The target is a bacterial HEPN protein, or possibly a single domain of one. The site is a mostly helical surface where the two ends of its chain lie together, with leucines at the centre and charged side chains around the rim.

Target: MKEKLYMLNKGLIKFKEWQEKAEEDMQSGHILIKHGGAPASIAFHAQQVAEKYLKGFIVFHGKSFEKTHHLDELINECKKVDNSFEDFADEIAMLDDYYIEARYPVDIKEDISLEEATEALEKSTKIRDFVLSKIENS

Starting nanobody: QVQLVESGGGLVQPGGRLRLSCAASGFPSRPVIMQWYRQSPGTERELVAAISLRDGITDYGDSVKGRFTISRDNAKTTVYLEMNSLKPEDTATYYCSALTIGGDYWGRGTQVTVSS

Numbering is sequential along each chain rather than by an antibody scheme. At the start, the binder's CDR1 lay across target L8, N9 and L12 and reached E136 and N137. CDR2 touched both ends of the target chain, while CDR3 met target K16, L132, I135 and E136. All structures and effects here came from comparing computed models, and none was measured.

## Design 1: V32L + D55W

Binder V32, in CDR1, packed against target L8 and L12, while D55 in CDR2 had no lasting contact. Predicted engagement was reduced relative to the starting design. The model could not place the variant reliably, so crowding by either larger side chain is only a guess.

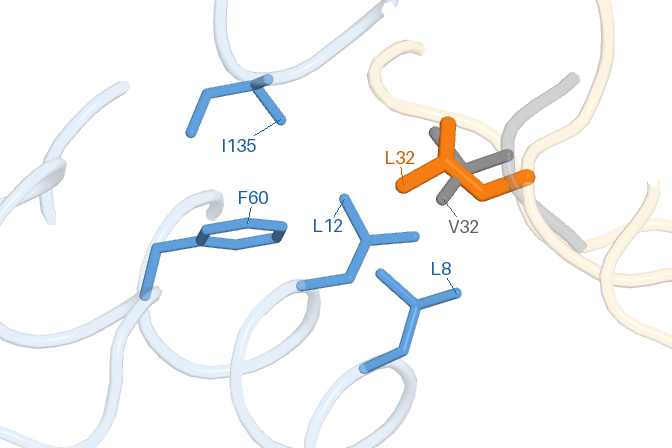
V32L near target L8, L12, F60 and I135, with the old side chain gray, the new one orange and target residues blue. The close-ups each come from a single predicted structure, whose polar contacts are dashed; a bond that most other predictions lack is treated as absent in the text.

## Design 2: S52T + D104E

Binder S52, in CDR2, grazed target L5 and L8, and D104 in CDR3 formed a salt bridge with target K16. Predicted affinity was conserved. Binder T52 and A50 packed on target L5, but the salt bridge disappeared, as did binder R54's contacts with target F60, K134 and I135. Gains and losses may have cancelled.

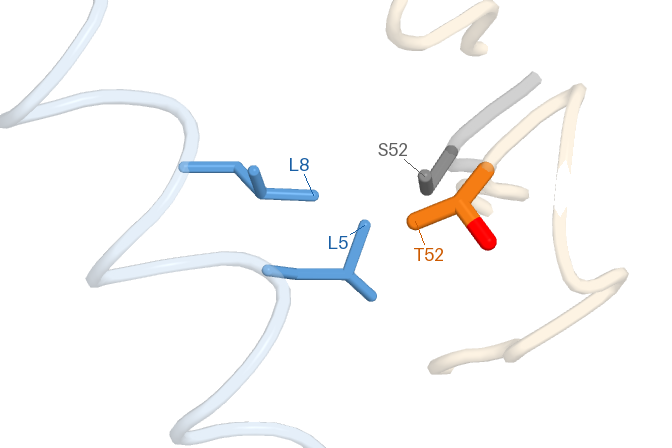
S52T beside target L5 and L8.

## Design 3: S52T + T58F

Binder S52 and T58, both in CDR2, lightly touched target L5. The computed verdict was a large loss, with no dependable pose. Since S52T had been tolerated in another pairing, the bulky phenylalanine is the likelier cause.

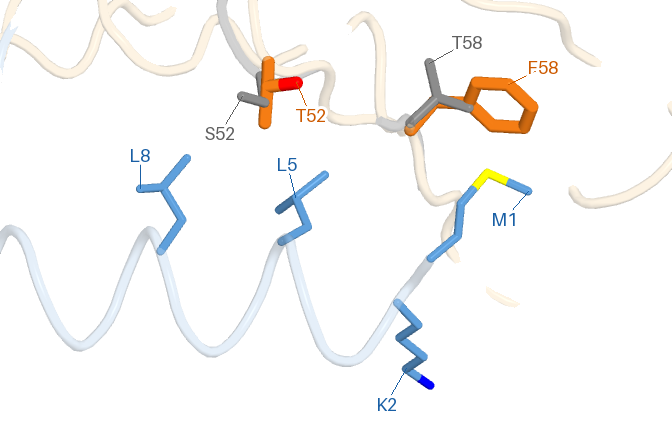
S52T + T58F near target M1, K2, L5 and L8.

## Design 4: I57E + D59K

In CDR2, binder I57 rested on target K4, and D59 packed on target K2 and hydrogen-bonded to its backbone. Predicted binding remained comparable. E57 kept the K4 contact, while K59 switched to a salt bridge with target E3. The target's N-terminus offers both charges, which may explain why a reversal was tolerated.

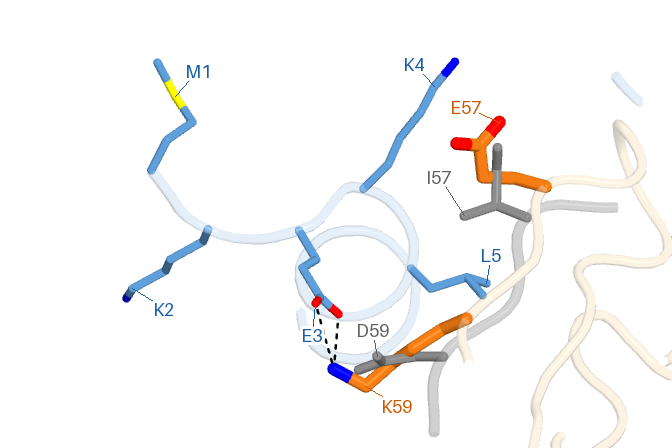
I57E + D59K alongside target residues M1 through L5.

## Design 5: S29P + D59K

Binder S29, in CDR1, lay against target E136, and D59 held target K2. Against the running best, the modelled outcome was a loss. P29 only brushed E136, binder R30 lost its hydrogen bond to target N137, and K59 touched target E3 without a salt bridge. Proline may have distorted CDR1, though either substitution could have contributed.

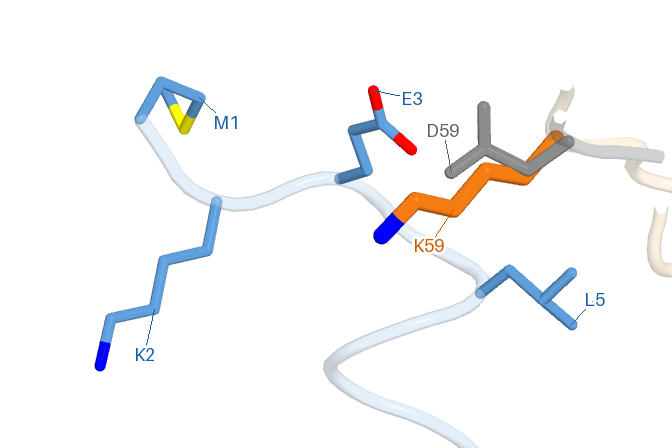
D59K near target M1, K2, E3 and L5.

## Design 6: I33Q

Binder I33, in CDR1, packed on target L8 and N9. Predicted engagement fell sharply, and no reliable pose emerged. A polar amide is probably a poor replacement for a branched hydrocarbon against the site's leucine centre.

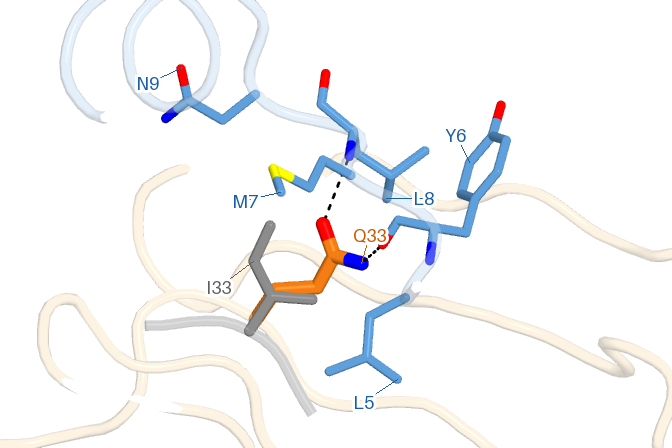
I33Q beside target residues L5 through N9.

## Design 7: I57V

Binder I57 leaned on target K4. The substitution left predicted affinity about the same. Valine touched both K4 and L5 of the target, suggesting that isoleucine's extra carbon was dispensable.

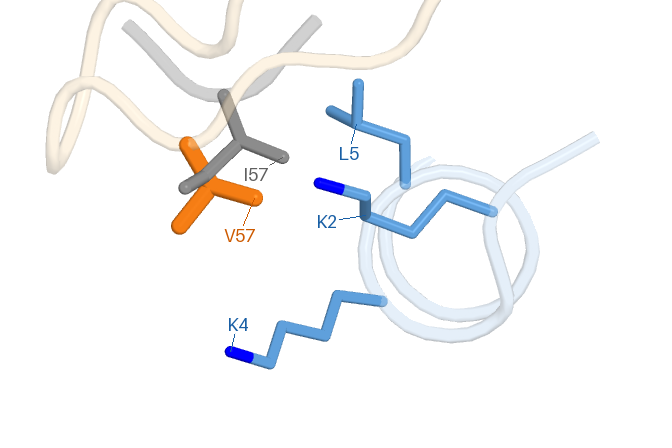
I57V near target K2, K4 and L5.

## Design 8: R54T + D104N

Binder R54, in CDR2, packed on target L8, F60 and S138 and hydrogen-bonded to the backbone of K134 and I135. Binder D104 paired with target K16. The computed verdict was a heavy loss, and the complex could not be modelled with confidence. Both substitutions removed a charge, and threonine added branching near the backbone, but their effects could not be separated.

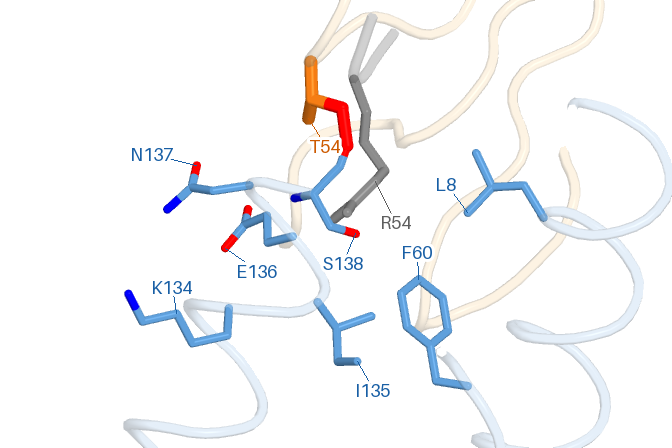
R54T near target L8, F60 and K134 through S138.

## Design 9: I33V + A50I

Binder I33 sat on target L8 and N9, while A50 in CDR2 skimmed target L5. Predicted binding deteriorated, with no trustworthy pose. Valine may have left a gap, or the new isoleucine may have crowded L5.

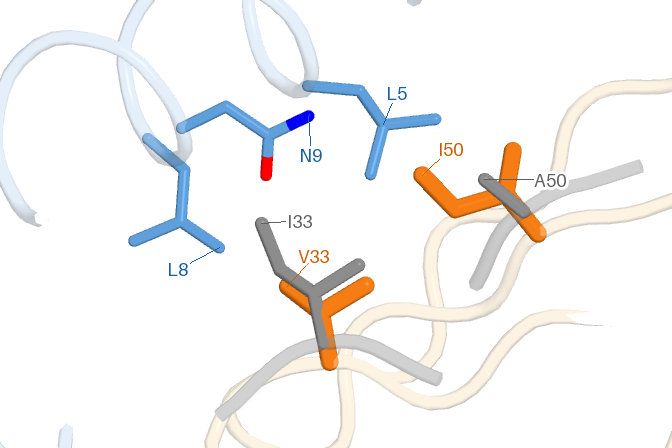
I33V + A50I beside target L5, L8 and N9.

## Design 10: I51V + T58S

Binder I51 and T58, in CDR2, made only glancing contact with target L5. The modelled outcome was a gain, and this became the running best. Both smaller residues still grazed L5, and binder R30 gained a hydrogen bond to the backbone of target E136. The binder may have settled differently, but the local contacts do not explain the gain.

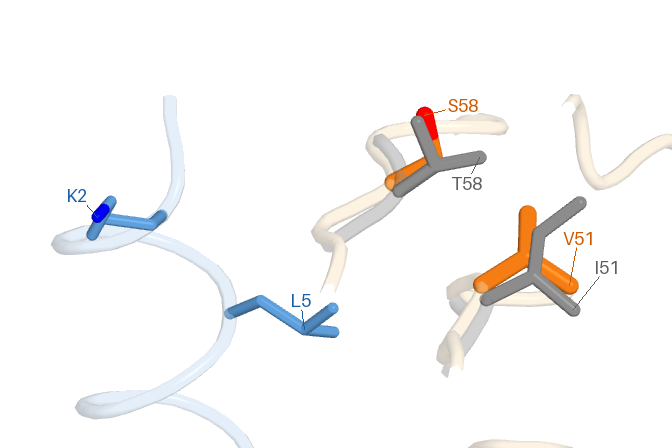
I51V + T58S near target K2 and L5.

## Design 11: R54A + I101T

Binder R54 now touched target L8, F60 and the C-terminal stretch, with hydrogen bonds to its backbone. I101, in CDR3, packed on target F15, L132, I135 and E136. Predicted engagement improved, and both substitutions were carried forward.

A54 retained packing on target N137 and S138, T101 kept F15, L132 and I135, and binder S29 gained a hydrogen bond to target E136. Threonine keeps a branched shape while adding a hydroxyl, which may suit a greasy patch beside a glutamate. Neither substitution can take sole credit, but the arginine's many contacts were evidently not essential in this pairing.

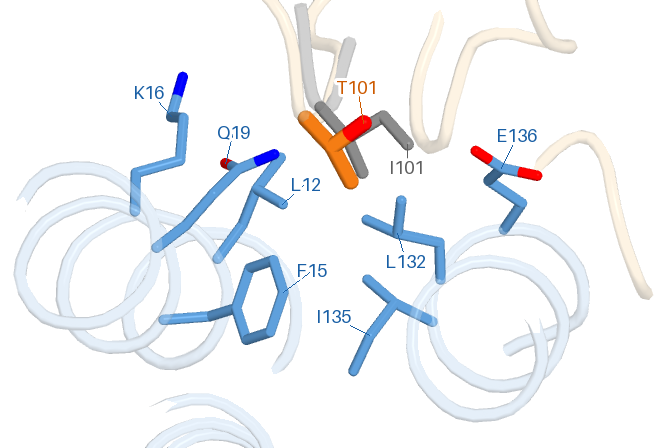
I101T among target L12, F15, K16, Q19, L132, I135 and E136.

## Design 12: P31L + D59G

Binder P31, in CDR1, brushed target E136, and D59 packed on target K2. Predicted affinity was severely compromised, and the model found no convincing pose. Losing a proline and adding a glycine could each have loosened a binding loop.

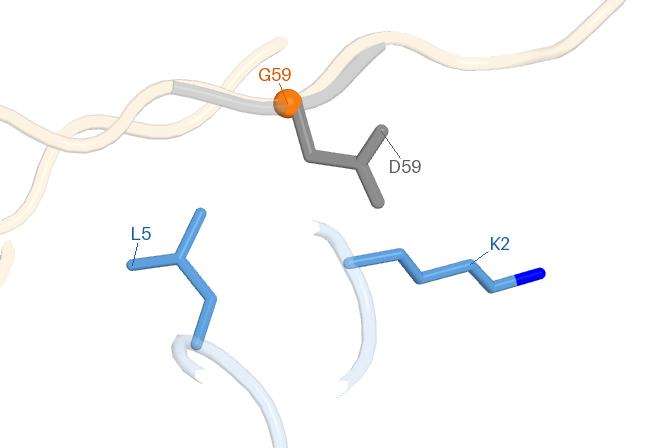
D59G near target K2 and L5, with the variant laid onto the earlier design's pose.

## Design 13: D104E

Binder D104 still formed its salt bridge with target K16. The computed verdict was neutral. Glutamate again failed to hold K16, binder T100 lost its backbone hydrogen bond there, and binder I57 left target M1. Meanwhile, binder D59 gained hydrogen bonds to the backbone of target M1 and K2, perhaps compensating.

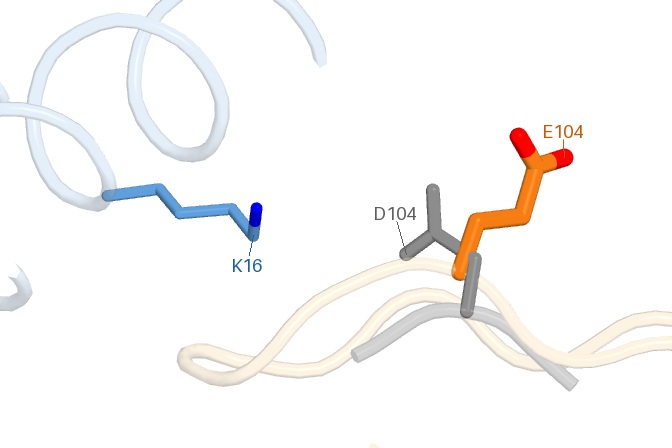
D104E beside target K16.

## Design 14: S52A

Binder S52 lightly touched target L5, L8 and S138. Predicted binding improved, making this the running best. Alanine still grazed the leucines but no longer reached S138. Removing a hydroxyl from nonpolar surroundings probably helped, which would also fit the lack of gain in the designs carrying threonine here.

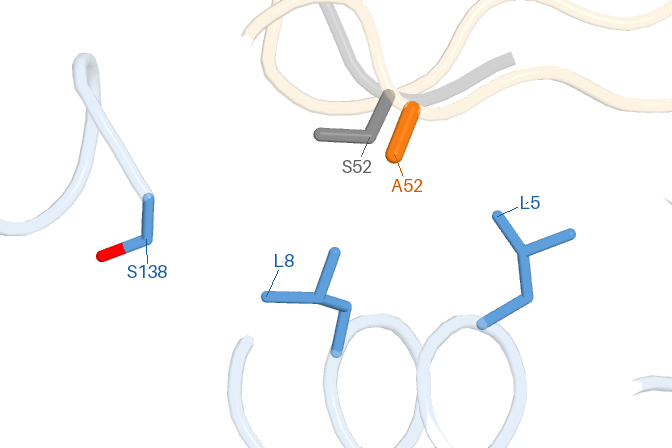
S52A near target L5, L8 and S138.

## Design 15: S29K + L99P

Binder S29 hydrogen-bonded to target E136, while L99 in CDR3 skimmed target N9 and L12. The modelled outcome was a loss. K29 touched E136 without a hydrogen bond or salt bridge, and P99 remained peripheral. Binder R30 lost target N137, and binder V32 lost target L12 and I135. Either substitution may have shifted CDR1.

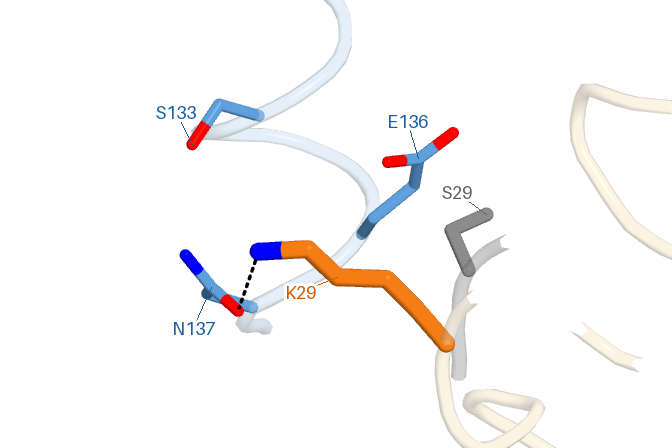
S29K near target S133, E136 and N137.

## Design 16: P28T + I57V

Binder P28, in CDR1, had no persistent contact, and I57 packed on target K4 and L5. Predicted engagement was comparable to the running best. T28 stayed clear of the target and V57 kept the same partners, so the interface had little reason to change.

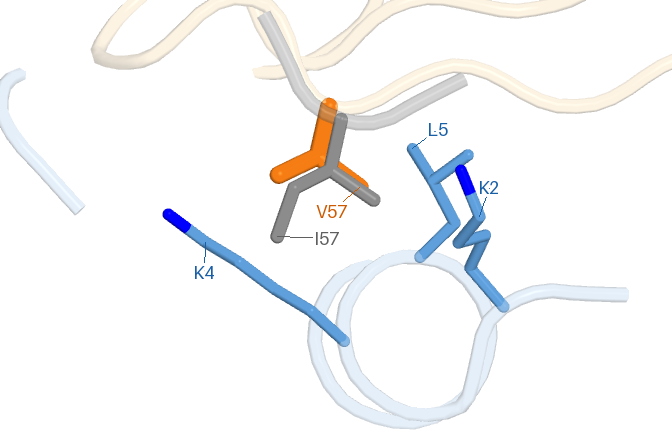
I57V beside target K2, K4 and L5.

## Design 17: R30H + L99D

Binder R30 hydrogen-bonded to target N137, and L99 grazed target N9 and L12. Predicted affinity was badly compromised. The binder adopted a different pose, with H30 making no lasting contact and D99 forming salt bridges to target K10 and K14. Those lysines may have drawn the new charge away from the original site, though the lost arginine could also have mattered.

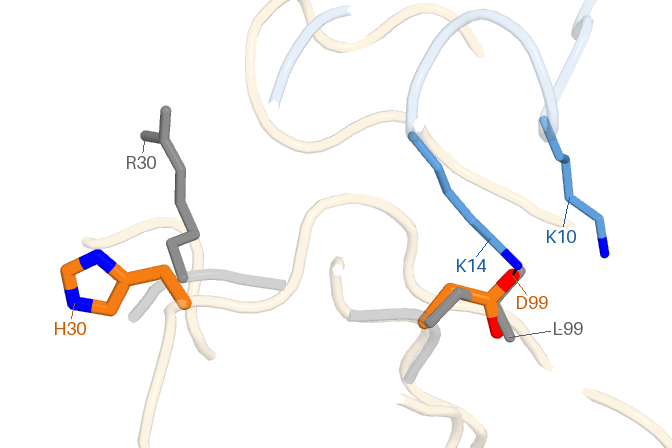
R30H + L99D with target K10 and K14, the old binder laid onto the new pose.

## The overall best

Design 14 was the best, carrying I51V + S52A + R54A + T58S + I101T. Its predicted binding was far better than the starting nanobody's, although the modelled interface was only moderately confident.

Final sequence: QVQLVESGGGLVQPGGRLRLSCAASGFPSRPVIMQWYRQSPGTERELVAAVALADGISDYGDSVKGRFTISRDNAKTTVYLEMNSLKPEDTATYYCSALTTGGDYWGRGTQVTVSS

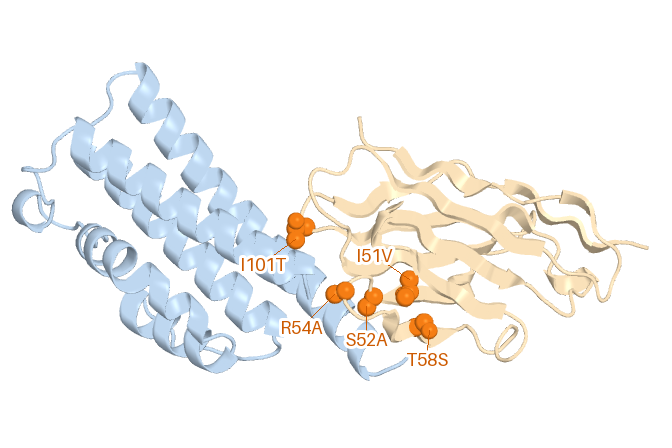
The whole final complex, with the target pale blue, the binder pale orange and side chains that differ from the start as orange spheres.

## What this target wants

The predictions favor a compact nonpolar centre, with binder V32 and I33 covering target L5, L8, L12 and I135. In CDR2 they favor small side chains: alanine at 52 and, as members of successful pairs, valine at 51, alanine at 54 and serine at 58. Binder T101 suits the patch at target F15, L132 and I135, and in the final model it also hydrogen-bonded to target E136 and Q19.

At the rim, the models favor binder S29 and R30 bonding to target E136 and N137. Binder D55, D59 and D104 met target K4, the N-terminal backbone and K16, respectively, although the K16 salt bridge could be lost without a predicted penalty. Binder position 57 was also forgiving.

The clearest thing to avoid is a polar residue such as glutamine at binder position 33. With less certainty, since these came in pairs, the predictions also disfavor added bulk at 32, 50, 55 or 58, replacement of S29, R30 or P31, glycine at 59, threonine at 54 with asparagine at 104, and proline or aspartate at 99.